The target is a DNA-binding transcriptional regulator of the MarR family, from Negativicutes. Its binding site is a mostly helical surface where aromatic and aliphatic side chains lie among charged ones.

Target sequence: MNKHRQLVEKIIKFGNAYAHIYNKQMNYHADIDFSAAQIQVMEYVLENEDQNMSEIAKRLGITRSAFSKNVTKLMNKGLLEKFHCNNNQKQFFLKITPRGEMVYKEYSKFIFEKIFKEMFALIDQIPQQHEVTMAKMLDVFAEKIILFENEENKRT

The starting design was a 68-residue minibinder that met this site with two helices and their connecting loop: MSVEELREEERRVIQGILNAMRHSRILYNFGHISERKFRIAMLLLALLIAITIADFAERRREEEEEEQ

A model of the two together, with the target as the first chain:
């Protein structure tokens, strides 16, 4: 009766652990010691170079002032740089420096080795037919939601 | 646990799963994992979000019934 509850408890434990992954400053081989907030800023810039600073701060769920403070710290360490887009003095975007990329690459190797390596090894045990079924589940689910939304929009 | 406490825990669990999805993408982009491992990780994590939503919806219904 409670086998499904046991699986859900594993999911909750996983989610709670990952919600707190940034609570500790991580030491690694790079010369630079930086906070979890600074790591999050670097990760977001790596994924969202086309967005301005206000948009990144909003997506991180922090004030623009708090975000700007962390950006300044990272720039002082030589990990980020800021520049204007097409001479627009009110809009800035951020780019990871070559040093910043090197530092983050070492961090990403550290998190892979310490946290993810064994999990991804277990993924190799999943047969290809199950991968295909999982992908189909997402396709069907998305199609049904889109169809349902279209029917409701016609009625409103 | 109150209905509000259940909503707060749900948000925290989902945020954790979203963090795991971001890290999986970064690991793929830096070449630490294959495209297949990345696809499977994202599929699993997306399904975990759906399961989490369903479970907390059920827990909130049970809590509301007890409070009546």

Every structure and outcome described here was computed, and none was measured in an experiment. Each trial modified the best design so far, and its replacements were kept only if the result ranked better.

The first trial combined R12->Q, A20->M and E62->G, and predicted affinity was about unchanged. In the binder's first helix, A20 lay against target F14 and Y18, and methionine reached further, to F116 and M119. Meanwhile, binder position 12 lost its hydrogen bond to target N16, and position 62 its salt bridge to target R5. Gains and losses may have cancelled.

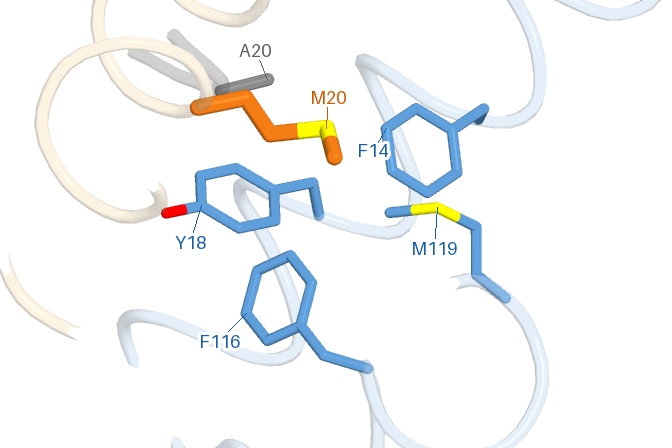
A20->M beside target F14, Y18, F116 and M119, with the old side chain gray, the new one orange and target residues blue. These views use one predicted model apiece and draw its polar contacts as dashes; a bond that most other predictions lack is treated as absent in the text.

With H23->W and H32->S, the design ranked worse. Binder H23, in the first helix, had hydrogen bonded to target Y18, Y22 and E43. Tryptophan spread over more nonpolar surface but exchanged those bonds for one to target Y107. In the binder's loop, serine kept histidine's contact with target F112 but lost S108 and K109. Either loss of polar contacts could have mattered.

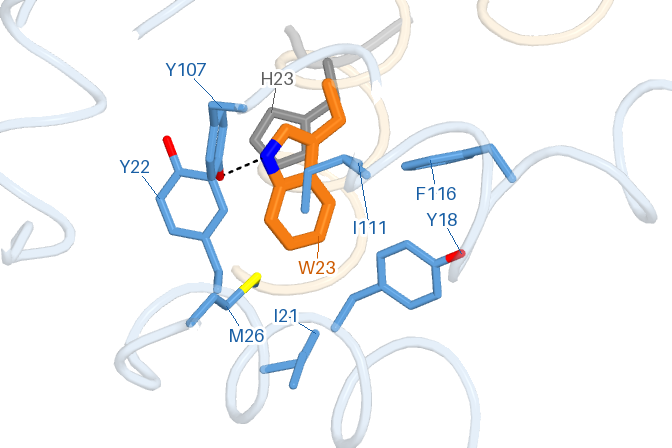
H23->W among target Y18, I21, Y22, Y107, I111 and F116.

Next came N29->R, H32->R and A46->D, and predicted affinity rose. Binder N29, at the end of the first helix, had no steady partner, whereas arginine formed a salt bridge with target E49 and a hydrogen bond to the backbone of L46. Binder R32 kept the bond to target S108 and added one to the backbone of K105. In the second helix, D46 touched target L138 as alanine had. The arginines' long reach is a plausible explanation, though no replacement was tested alone. All three were carried forward.

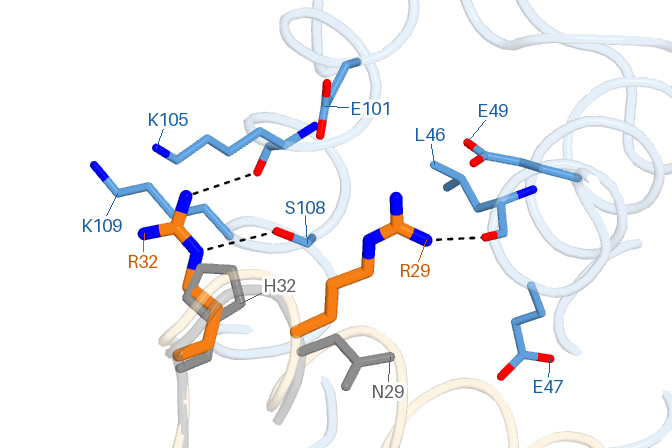
H32->R and N29->R near target L46, E49, K105, S108 and K109.

The pair A20->S and I51->V weakened the modelled interaction. Serine still met target F14 and Y18, and valine, in the second helix, still met target I11. The unchanged partners leave the cause open, although a hydroxyl or a shorter side chain might suit these nonpolar surfaces less well.

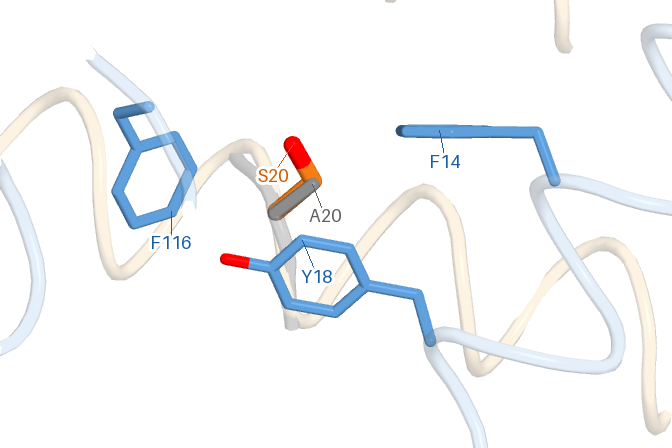
A20->S beside target F14, Y18 and F116.

After I26->H alone, predicted affinity fell sharply. This first-helix isoleucine had rested against target E43 and Y104. Histidine kept both and added a hydrogen bond to target E47, but binder N19 and H23 lost their bonds to the target's Y18 backbone and Y22, respectively. A new hydrogen bond can apparently cost more than it brings if it disturbs its neighbours.

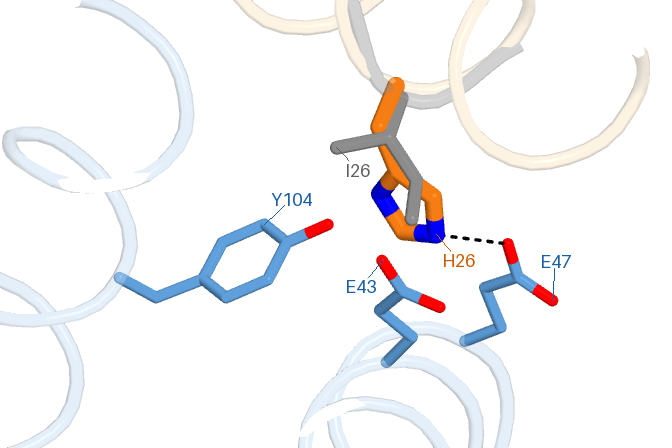
I26->H with target E43, E47 and Y104.

The replacement I51->A was predicted to bind worse. Isoleucine had leaned on target I11, which alanine scarcely reached, suggesting that this part of the second helix needs nonpolar bulk.

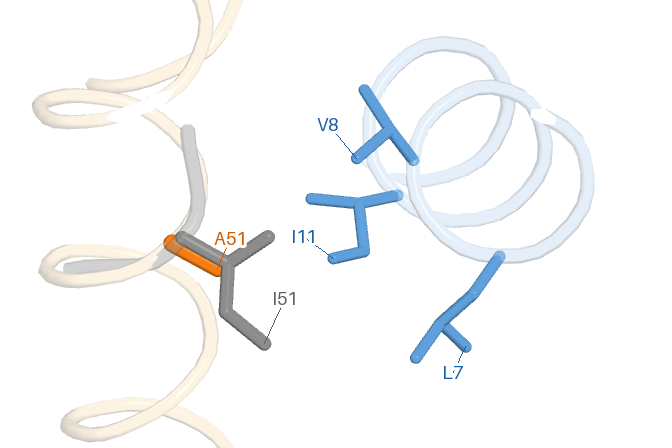
I51->A near target L7, V8 and I11.

At the neighbouring position, T52->V strengthened the modelled interaction. Threonine had only grazed target I11, while valine settled against it. The two have similar shapes, but valine carries a methyl in place of a hydroxyl, which probably suited the hydrophobic partner. Elsewhere, binder R12 gained contact with target A19, and binder D55 lost a salt bridge to target R5. V52 was kept.

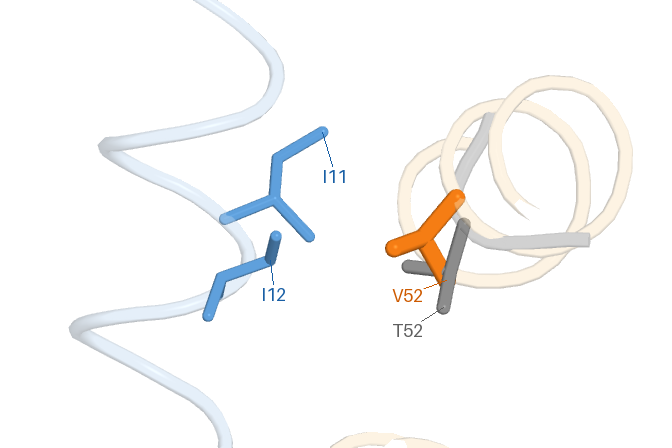
T52->V beside target I11 and I12.

A trial of F30->L, L45->I and L48->M ranked about the same as the best design so far. Leucine at binder position 30 retained target Y104 and K105 but lost L46 and E101. In the second helix, position 45 let go of target F14, while methionine at 48 preserved contact with I11 and F14. These swaps may have been tolerated because all remained hydrophobic.

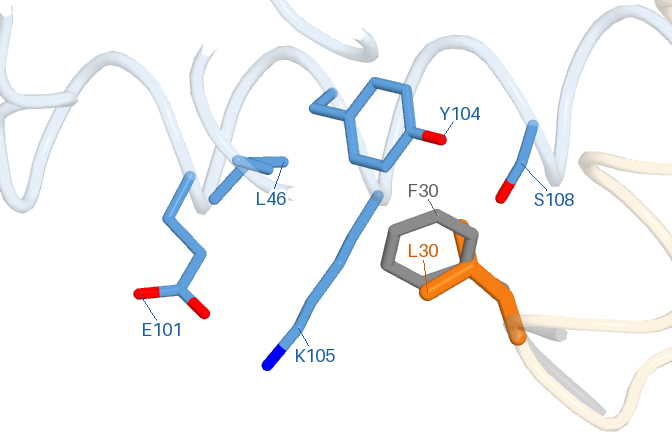
F30->L among target L46, E101, Y104, K105 and S108.

Predicted affinity decreased with N19->M and D46->F. Binder position 19, in the first helix, still touched target Y18 and Y22, and position 46 still touched target L138, so the direct contacts did not explain the result. Further away, binder R29 lost a salt bridge to target E101.

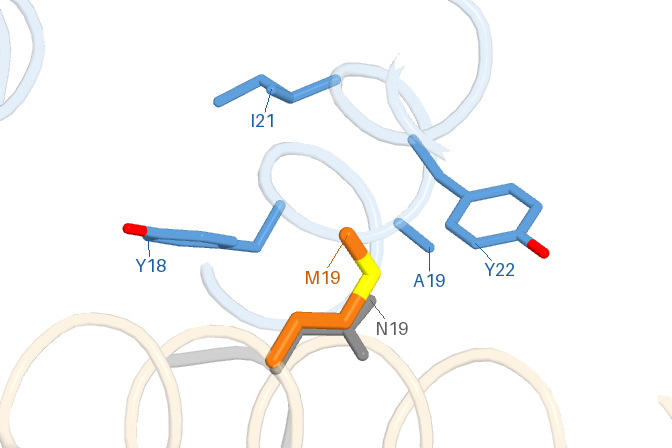
N19->M near target Y18, A19, I21 and Y22.

Introducing R29->P and R32->P made the design rank far worse, and no reliable bound arrangement emerged. The arginines had supplied salt bridges to target E49 and E101 and hydrogen bonds to L46, K105 and S108. Proline's side chain can form neither, and its ring restricts the backbone, so it may also have distorted the binder's turn between helices.

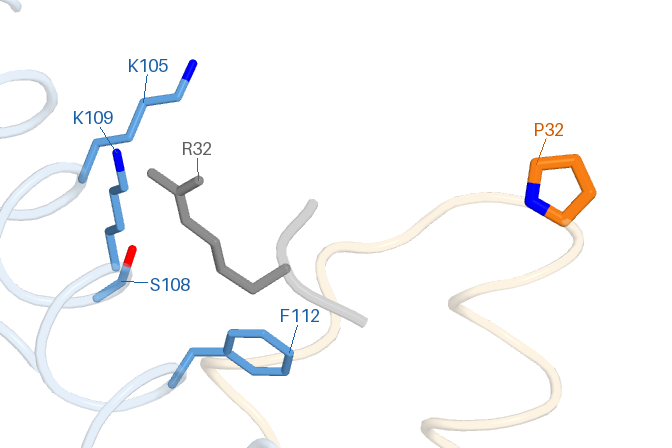
R32->P, laid onto the earlier design's pose, beside target K105, S108, K109 and F112.

On its own, N19->F left predicted affinity roughly level. The ring kept asparagine's contacts with target Y18 and Y22 and added A19, while binder R12 lost target A19 and binder V52 lost target I11. The extra local contact brought no net benefit.

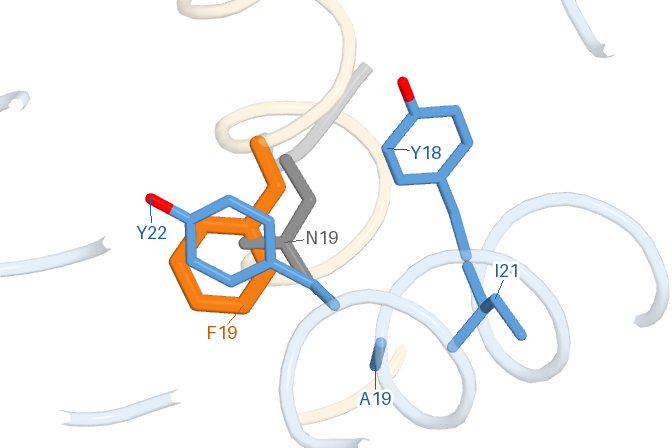
N19->F with target Y18, A19, I21 and Y22.

The combination E9->Q, I17->N and L48->K was predicted to bind far worse, and the binder could not be placed with confidence. Binder E9 had only brushed target N16, but I17 and L48, from opposite helices, had both covered target F14, with L48 also meeting I11. Burying polar or charged groups costs them their contact with water, so those two replacements were the likelier causes.

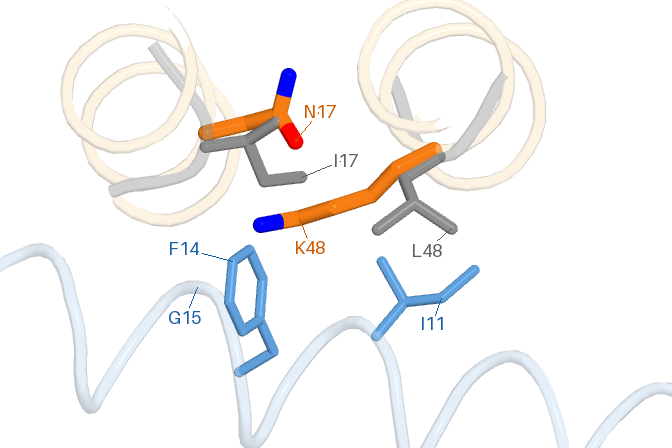
L48->K and I17->N, laid onto the earlier design's pose, near target I11, F14 and G15.

With R32->E and R39->H, the modelled interaction got weaker. Glutamate in the binder's loop touched target K109 but lost arginine's hydrogen bonds to K105 and S108 and its contact with F112. Histidine in the second helix lost the salt bridge to target E131. Placing a negative charge near the target's lysines was evidently not enough to compensate.

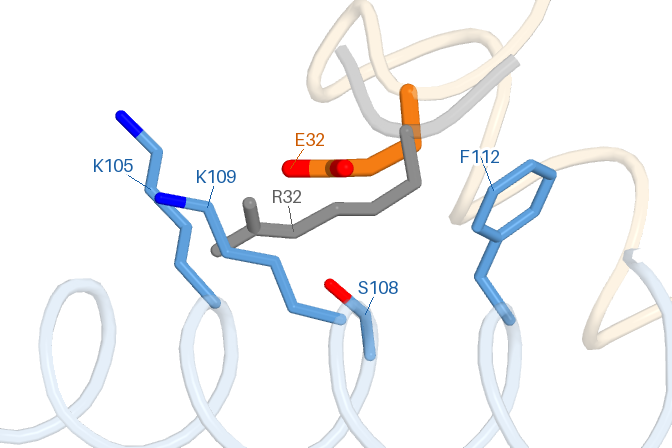
R32->E beside target K105, S108, K109 and F112.

Predicted affinity fell steeply after H23->R and K37->S. Arginine formed a salt bridge with target E43 but gave up histidine's place among Y18, I21, I111 and F116. Serine, in the second helix, stayed against target F120 and traded a salt bridge to D124 for a hydrogen bond. The binder shifted, its V13 and I17 losing target I12 and F14, perhaps because arginine could not fit where the compact ring had sat.

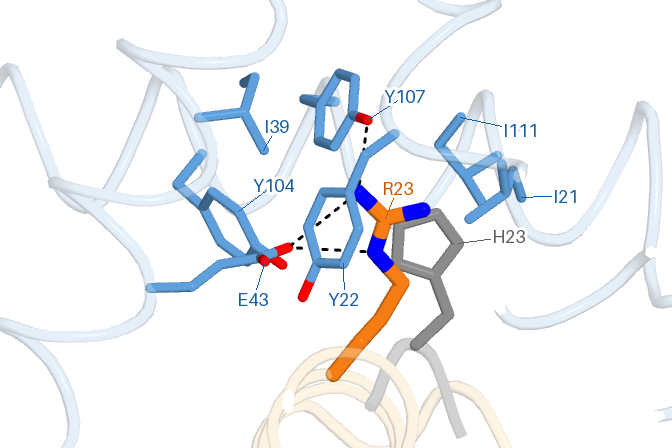
H23->R among target I21, Y22, E43, Y104, Y107 and I111.

Together, I33->V and I40->V increased predicted affinity. Binder position 33, in the loop, still touched target F112 and F120, and position 40, in the second helix, still touched target I123 and E131. Binder R22 gained a salt bridge to target E47. Smaller side chains may have let the binder seat better, though their own contacts did not show why. Both valines were carried forward.

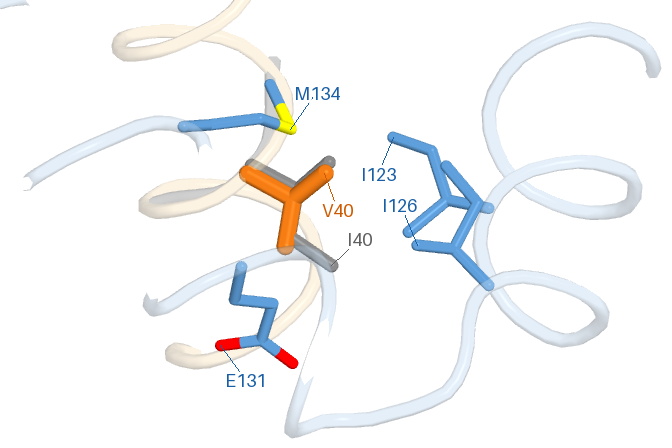
I40->V near target I123, I126, E131 and M134.

The single replacement A20->F ranked far worse. Phenylalanine added target F116 and M119 to alanine's F14 and Y18, but binder N19 lost its bond to the target's Y18 backbone, and binder V52 lost target I11. Methionine had reached the same residues without a net penalty, albeit alongside other replacements, so the rigid ring may have been harder to accommodate than a flexible chain.

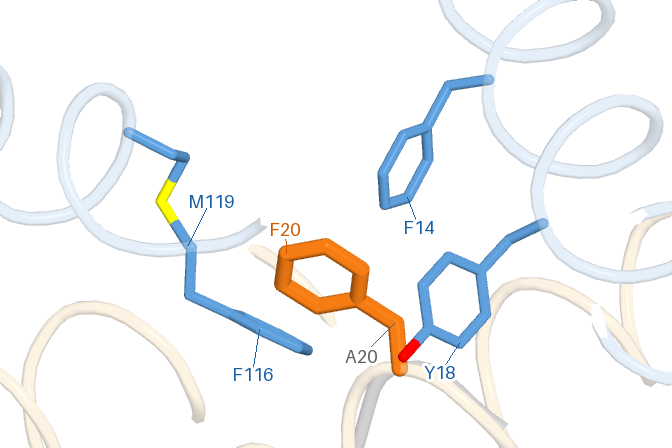
A20->F beside target F14, Y18, F116 and M119.

A design carrying N19->W and K37->T was predicted to bind much worse. Tryptophan lost asparagine's bond to the target's Y18 backbone and reached I111, I115 and F116, while binder H23 lost its hold on target Y18. Threonine replaced the salt bridge to target D124 with a hydrogen bond. Since phenylalanine had been tolerated at position 19, the larger ring may have crowded H23, though losing the lysine could also have mattered.

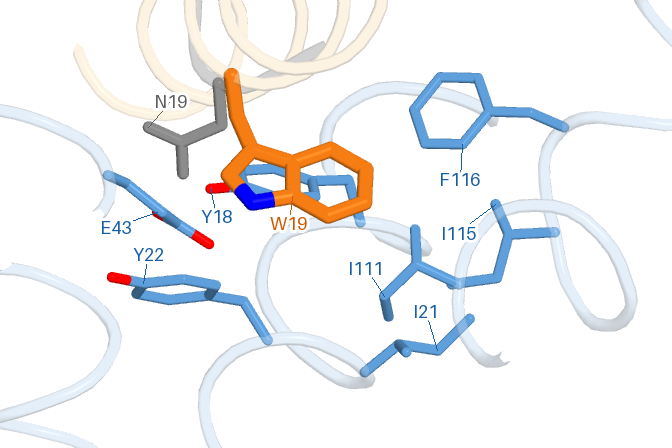
N19->W among target Y18, Y22, I111, I115 and F116.

The modelled interaction became much weaker with V13->S and R36->V. Serine, in the first helix, kept contact with target I12 and gained hydrogen bonding to N16. Binder R36, in the second helix, had bonded to the backbone of target I123 and I126 and paired with E131, whereas valine hardly reached E131. Binder R39 also lost its salt bridge there. Dismantling this network probably contributed.

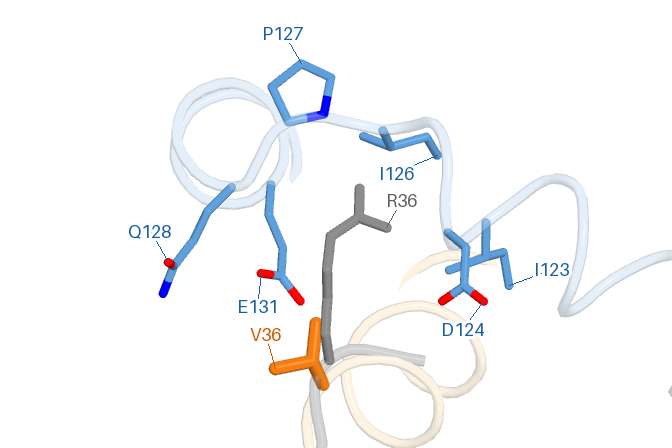
R36->V near target I123, D124, I126 and E131.

With G16->V and D46->T, predicted affinity decreased greatly. Binder G16 had sat just within reach of target G15, Y18 and A19. Valine pressed against G15, while binder I17 lost target F14 and binder N19 lost its bond to the Y18 backbone. Threonine kept the contact with target L138. The first helix may have lacked room for valine, though the two replacements were not separated.

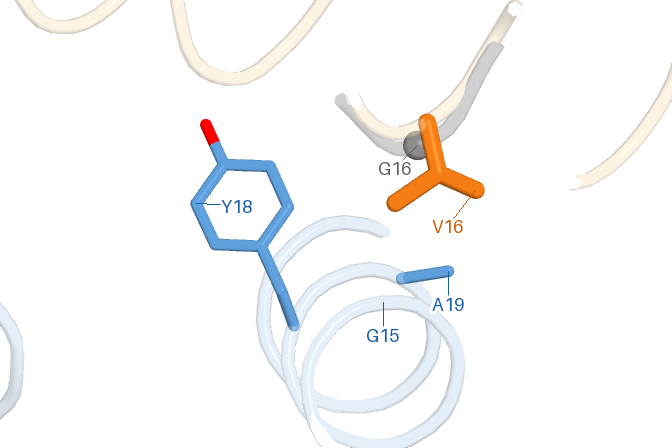
G16->V facing target G15, Y18 and A19.

The best design overall carried N29->R, H32->R, I33->V, I40->V, A46->D and T52->V. It ranked far better than the start, and its interface was predicted with confidence.

Final sequence: MSVEELREEERRVIQGILNAMRHSRILYRFGRVSERKFRVAMLLLDLLIAIVIADFAERRREEEEEEQ

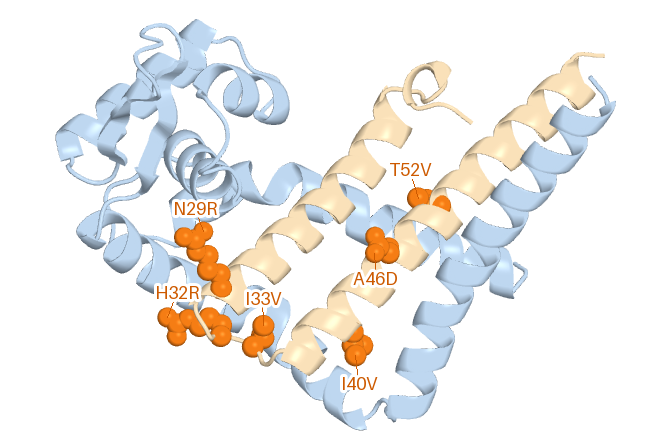
The final complex, with the target pale blue, the binder pale orange and side chains that differ from the start as orange spheres.

Against this target, the predictions favored a binder with a closely fitted hydrophobic face: I17, L48, I51 and V52 over target I11 and F14, and valines at 33 and 40 against target F112, F120 and I123. Along the first helix, they favored keeping G16 and A20 small, isoleucine at 26, and histidine at 23 to hydrogen bond with target Y18, Y22 and E43. Around the loop, they favored long, positively charged side chains at binder positions 29, 32, 36, 37 and 39, which reached the target's backbone or its acidic E49, D124 and E131.

The clearest things to avoid, each tested alone, were phenylalanine at binder position 20, histidine at 26 and alanine at 51. Combined replacements also argued, less directly, against polar groups at 17 and 48, larger residues at 16 and 23, tryptophan at 19, prolines at the turn, and removing the positive charges around the loop.